Biochemist: The target is the UPF0235 protein ENK50_12285 from Gammaproteobacteria: MNGGGSAAWYRWEGDDLLLSLRVQPRASRDGFVAPHGDSYKIRITAPPVEGKANAHLLRFLARAFGVGRRDVTLTSGGNSRNKGVRIHAPRRLPIPVEHP

The starting binder is a nanobody, numbered sequentially rather than by an antibody scheme: EVQLVESGGGVVQPGGSLRLSCAASGFTFSKYSLYWYRQAAGIERELIASIFRNGIIYYVDSVKGRFTISRDNSENTMYLQMNSLRAEDTGLYYCAAFRPRDSRLSIGNLKFYWGQGTLVTVSS

Backbone model:
């Protein structure tokens, strides 16, 4: 299988990275899966309780991208598994989001 | 036209080592960031290591200190040295390549390319 398709899961606005994510809650561990349609799929351990899942997701992203919690914000999808997130000035890029 | 072929998989005992290779044809590796993914039975594949065009490397916590990713752009080959292997490392290992867009001009042709996979079995 030779994978292909558009890379729609991210864009950059200056120093900010904007991500389109597909979130799977109640996983056995947090982790980055792979591209999923126009999103990047992520697993998190948190239950699918809206506030807890969102808070857990943002903490996971802050750690993975090497920023403080205040530098990661949810831009869309508060009650949806399809979430938009903004990361200010990430210090690490663990997934394929290169474009600065 | 882009093709990625993994090799080096096999059966190994816990604590053992394997070295995986990913050979490319149809493109120049130096323009791509490269990735190793792992797929255990019954779960979706997951990212385990990345090596970017600029040499920056990322590992997931479960493989840090045990696995080493590297690339040889002159040979169009990426490697994954896997040491201290555990039963939970068993799975199908895929290489992947992604070309970062340099230009503001072509948005819709960013592609994520996959290899066919090589099987690693860690079993006593």

Where does it sit?

Structural biologist: On the target's loop from Leu93 to Glu98, its Trp9, and the strands carrying its Phe32, Lys41 and Arg43. All structures and binding effects here are computed, not measured, and may be mistaken.

Biochemist: The first step is Y35D+F52H. Binder Tyr35 in CDR1 rests on target Pro96, and Phe52 in CDR2 on target Leu93 and Glu98. Better, worse or a tie?

Structural biologist: Predicted far worse, with no reliable pose. Losing two aromatic rings probably strips cover from the target loop.

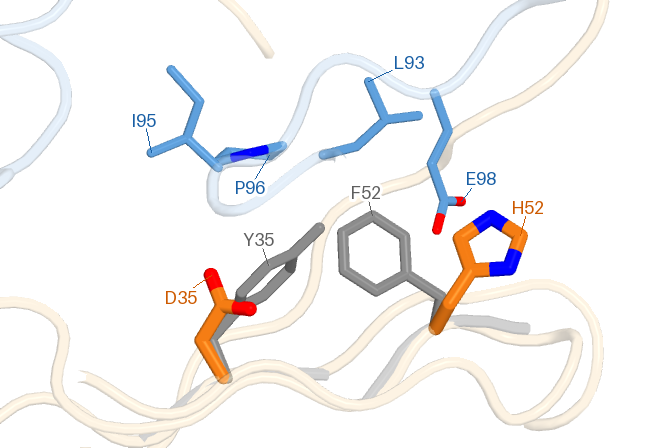
Y35D+F52H overlaid on the earlier pose, with old side chains gray, new ones orange, and target Leu93, Pro96 and Glu98 blue. Dashes in these pictures mark polar contacts in a single prediction; a bond that most other predictions lack is treated as absent in the text.

Biochemist: G108L+F112Y changes CDR3, where Gly108 grazes target Ser6 and Phe112 meets target Trp9, Pro35 and Pro96. Your verdict?

Structural biologist: Very unfavourable; predicted binding drops and the placement becomes uncertain. The added hydroxyl may not suit that nonpolar cluster, or leucine may restrict CDR3.

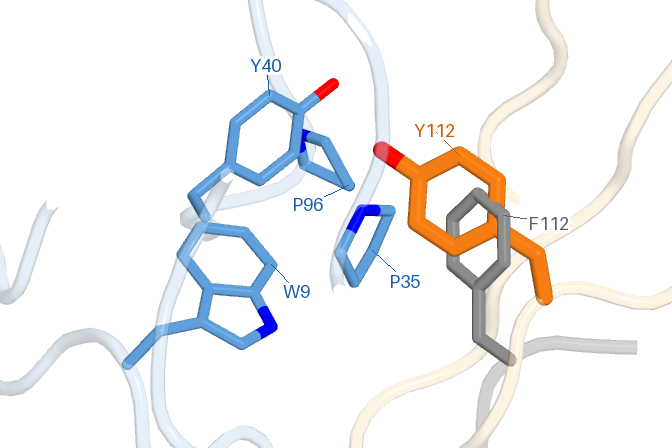
F112Y beside target Trp9, Pro35 and Pro96.

Biochemist: Binder Ser33 hydrogen-bonds to target Glu98, and Phe98 in CDR3 lies against target Trp9 and Pro96. Does S33R+F98M bind less well than the start?

Structural biologist: Yes, far less well in the prediction, with no dependable pose. Arginine could pair with glutamate, but its bulk or the missing ring may outweigh that.

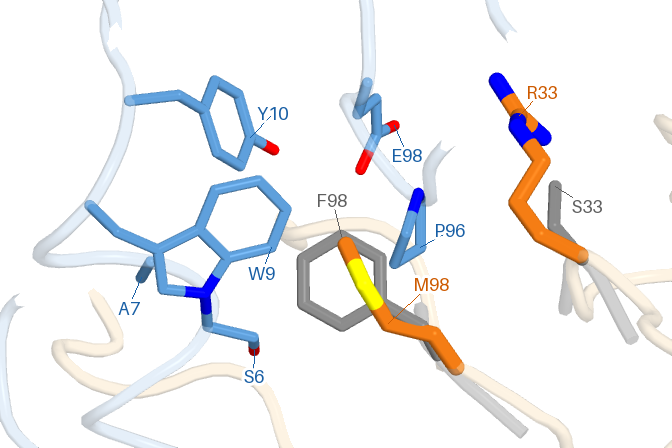
S33R+F98M near target Trp9, Pro96 and Glu98.

Biochemist: Tyr58 in CDR2 touches target Pro94, and binder Phe112 sits against target Trp9, Pro35 and Pro96. Is the binder worse after Y58F+F112I?

Structural biologist: No, it is predicted to bind better and becomes the current lead. Ile112 keeps those partners, while Phe58 adds target Phe32 and Ala64 in a shifted pose. Binder Lys64 also leaves the like-charged target Arg92. The reseating probably helps, though neither replacement can be credited alone.

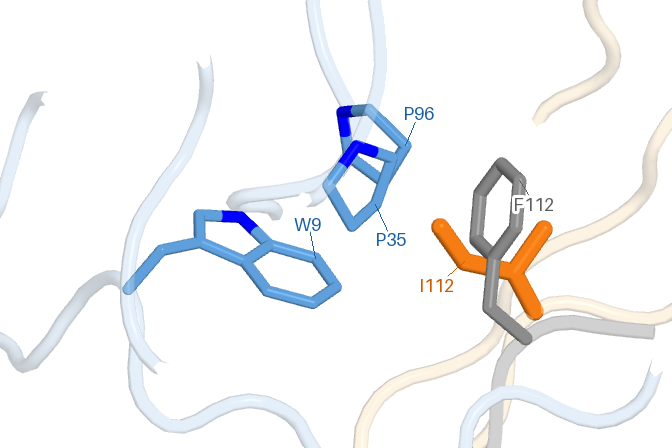
F112I against target Trp9, Pro35 and Pro96.

Biochemist: Now S33Y+F98Y. Binder Ser33 bonds to target Glu98, and binder Phe98 contacts target Tyr10, Pro96 and Val97. Better, worse or level with the current lead?

Structural biologist: Far worse, as modelled, and no convincing complex emerges. Both side chains grow, so crowding is plausible.

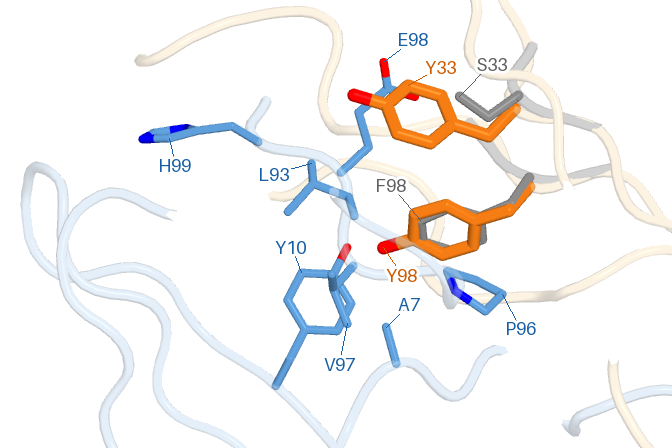
S33Y+F98Y overlaid on the earlier pose, near target Tyr10, Pro96 and Glu98.

Biochemist: What is your verdict on S33Y+Y35M? It replaces that same serine and binder Tyr35, which now covers target Ile95 and Pro96.

Structural biologist: Strongly unfavourable for computed binding, with the pose unresolved. Flexible methionine may be a poor substitute for a flat ring against proline, and Tyr33 may again be too large.

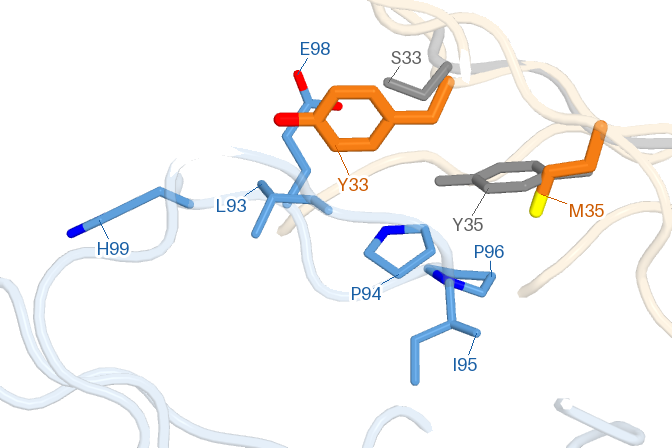
S33Y+Y35M overlaid on the earlier pose, near target Ile95, Pro96 and Glu98.

Biochemist: Y35I+P100S replaces that ring over target Ile95 and Pro96, plus CDR3's Pro100, which touches the target's Glu98, His99 and Pro100. Does it bind less well?

Structural biologist: Yes, far less well by prediction, and it finds no clear seat. Branched isoleucine may fit the target loop badly, or serine may loosen CDR3.

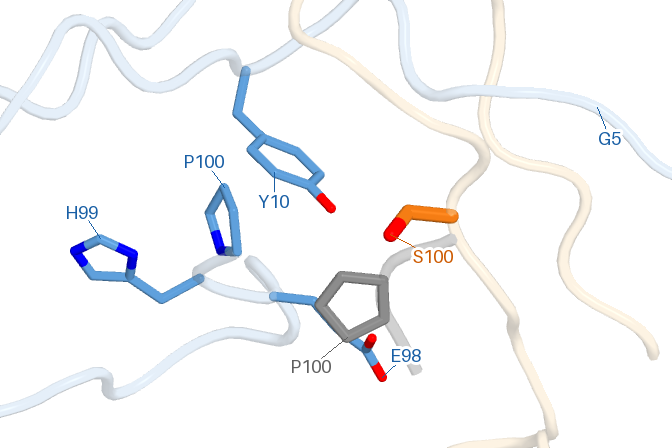
Binder P100S beside target Glu98, His99 and Pro100.

Biochemist: Is the binder worse after Y35R+R53P? Tyr35 has the same partners, and Arg53 in CDR2 forms a salt bridge with target Glu98.

Structural biologist: Yes, it is expected to bind far worse, and no pose is trustworthy. The likely costs are a charge against nonpolar residues and a proline that cannot make the bridge.

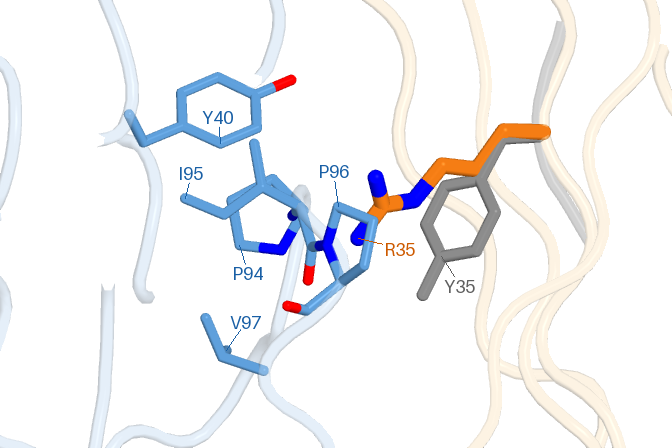
Y35R overlaid on the earlier pose, near target Tyr40, Ile95 and Pro96.

Biochemist: Next is F52N+F58Y. Binder Phe52 leans on target Leu93, and Phe58 on target Phe32, Ala64 and Pro94. Better, worse or tied?

Structural biologist: Predicted far better, so this is now the current lead. Asn52 only brushes target Glu98, and the restored Tyr58 keeps the same partners. Those contacts don't explain the gain, though a small polar residue may suit position 52 better.

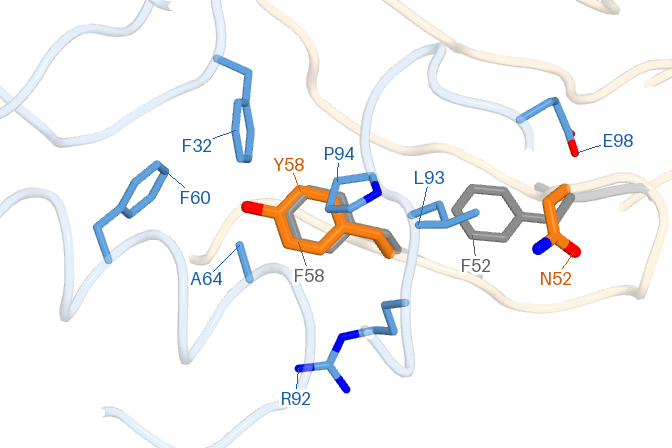
F52N+F58Y with target Phe32, Ala64, Leu93, Pro94 and Glu98.

Biochemist: How do you judge F98R+R104G? Binder Phe98 lies on target Tyr10 and Pro96, while Arg104 in CDR3 hardly reaches target Asn2.

Structural biologist: Unfavourable; modelled binding falls sharply. Arg98 hydrogen-bonds to target Tyr10 and the Pro96 backbone, but Gly104 has no lasting contact and binder Ile112 loses target Trp9. The new polar bonds apparently don't repay the lost nonpolar packing.

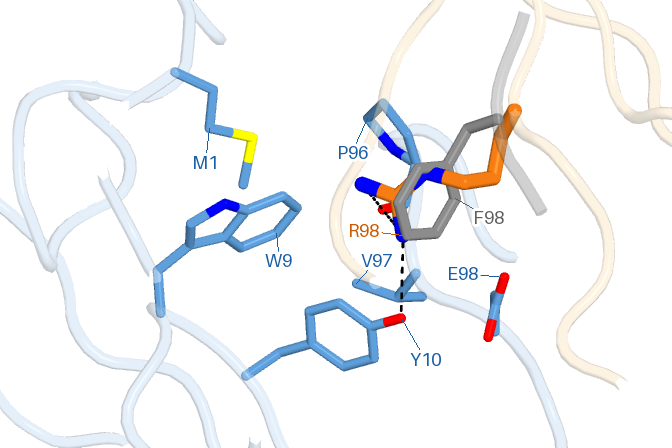
F98R among target Trp9, Tyr10, Pro96 and Glu98.

Biochemist: Does Y35W+I107S bind less well than the current lead? Binder Tyr35 covers target Ile95 and Pro96, and Ile107 in CDR3 skims target Gly4.

Structural biologist: Yes, predicted binding is far poorer, without a settled pose. Since Ile107 makes so little contact, I suspect tryptophan is too large, despite being aromatic.

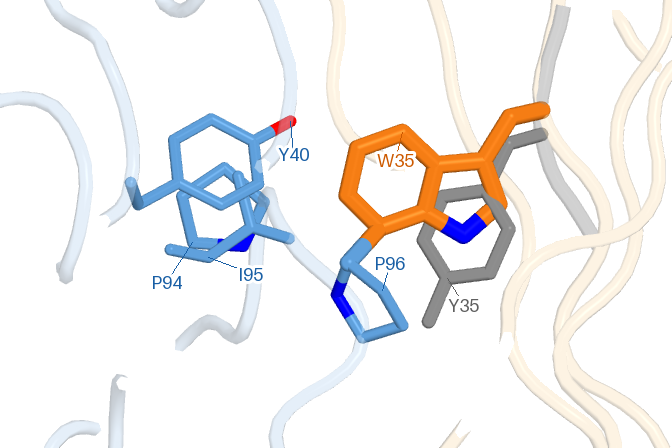
Y35W beside target Tyr40, Ile95 and Pro96.

Biochemist: In CDR3, Pro100 rests on target Glu98 and Leu110 on target Tyr10. Does P100G+L110S make a worse binder?

Structural biologist: No, computed binding improves, and both join the current lead. The pose shifts, Gly100 makes a backbone hydrogen bond to target Glu98, and Ser110 lightly touches target Gly5, Ser6 and Ala7. Glycine offers flexibility and the amide hydrogen that proline lacks, which may explain the gain, although serine could contribute.

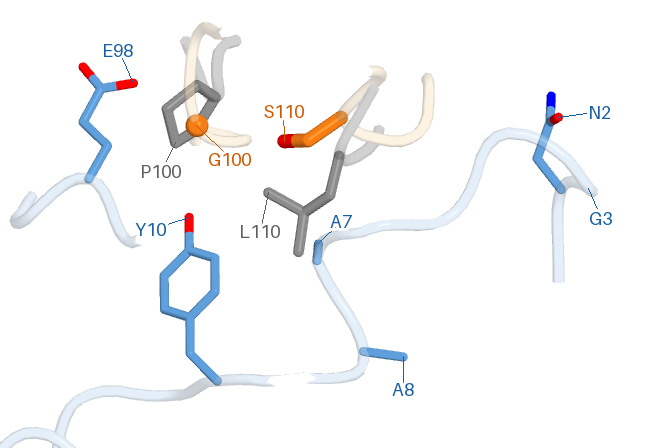
P100G+L110S near target Ala7, Tyr10 and Glu98.

Biochemist: Call S33N+F98P better, worse or a tie. Binder Ser33 now has no consistent partner, and Phe98 contacts target Trp9, Tyr10 and Pro96.

Structural biologist: Worse, by prediction. Asn33 hydrogen-bonds to target His99, while Pro98 meets target Pro96 and Glu98 but neither aromatic residue. In the shifted pose, binder Tyr35 gains bonds to the target backbone, but binder Ser50 loses its bond to target Pro94 and binder Arg53 its salt bridge. The losses seem to dominate.

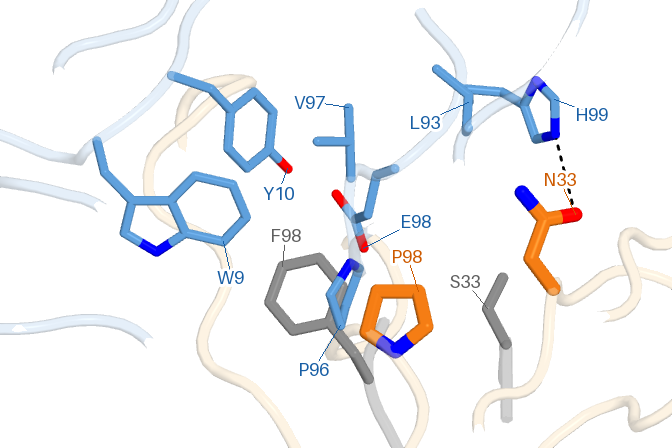
S33N+F98P with target Trp9, Tyr10, Pro96 and His99.

Biochemist: And your verdict on F98P+N109S? Binder Phe98 has those same contacts, and Asn109 in CDR3 has no stable ones.

Structural biologist: Very unfavourable for predicted binding. Pro98 touches only target Glu98, and Ser109 grazes target Ser6. Binder Arg53 loses its bridge and Ile112 leaves target Trp9, suggesting that the Phe98 ring also supports nearby contacts.

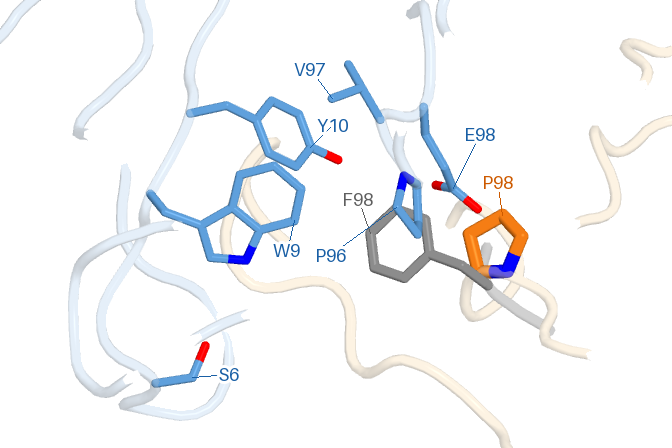
F98P near target Trp9, Tyr10 and Glu98.

Biochemist: S33N+I56D changes the unengaged binder Ser33 and CDR2's Ile56, which lies along target Arg92. Does it bind less well?

Structural biologist: No, about as well in the model, so the current lead stays. Asn33 hydrogen-bonds to target Glu98 and binder Asn52 to the target Leu93 backbone, while Asp56 just reaches target Arg91 without a salt bridge. Gains and losses may cancel.

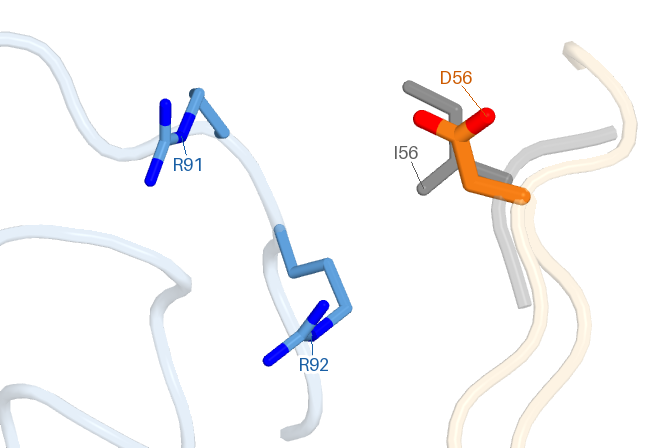
I56D beside target Arg91 and Arg92.

Biochemist: Is the binder worse after I56D+F98P, which replaces Ile56 on target Arg92 and Phe98 on target Trp9, Tyr10 and Pro96?

Structural biologist: Yes, it is predicted to bind far worse. Asp56 only skims target Arg91 and Arg92, and Pro98 meets target Pro96 and Glu98. The pose shifts, and binder Tyr35 again gains backbone partners, but the binder loses its Ser50 bond, its Arg53 bridge and Ile112's contact with target Trp9. Since I56D is tolerated alongside S33N, proline is the likelier cause.

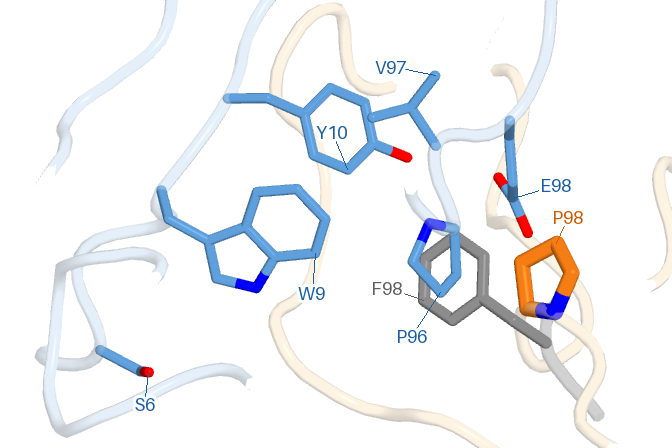
F98P with target Trp9, Tyr10, Pro96 and Glu98.

Biochemist: Which design is best overall?

Structural biologist: The one carrying F52N+P100G+L110S+F112I, with position 58 back to tyrosine. It is predicted to bind far better than the start, with a confidently modelled interface: EVQLVESGGGVVQPGGSLRLSCAASGFTFSKYSLYWYRQAAGIERELIASINRNGIIYYVDSVKGRFTISRDNSENTMYLQMNSLRAEDTGLYYCAAFRGRDSRLSIGNSKIYWGQGTLVTVSS

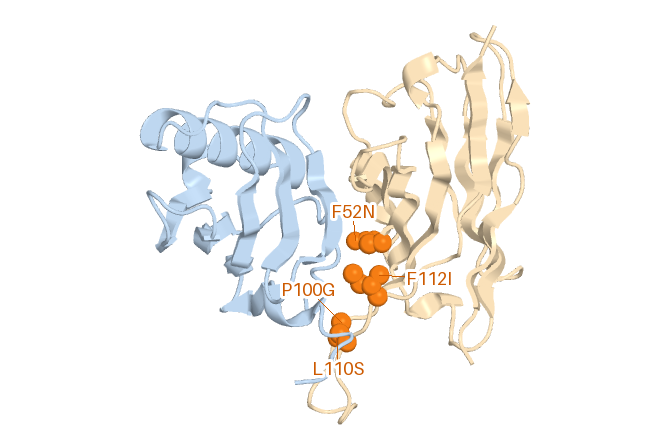
The final complex, with the target pale blue, the binder pale orange and side chains that differ from the start as orange spheres.

Biochemist: So what does this target want from a binder?

Structural biologist: The predictions favour nonpolar cover around target Pro96, Trp9 and Tyr10, supplied by binder Tyr35, Phe98 and Ile112, with binder Leu47 and Tyr58 on target Phe32 and Pro94. Around that core, binder Glu44, Glu46 and Asp61 pair with basic target residues, binder Ser50 bonds to the target backbone, and binder Arg53 and the Gly100 backbone hold target Glu98. Small polar residues at binder positions 52 and 110 accompany the gains.

They disfavour replacing binder Tyr35 or Phe98, putting bulky residues at 33, and trading ring packing for extra hydrogen bonds. Every step pairs two replacements, so these preferences at single positions remain inferences.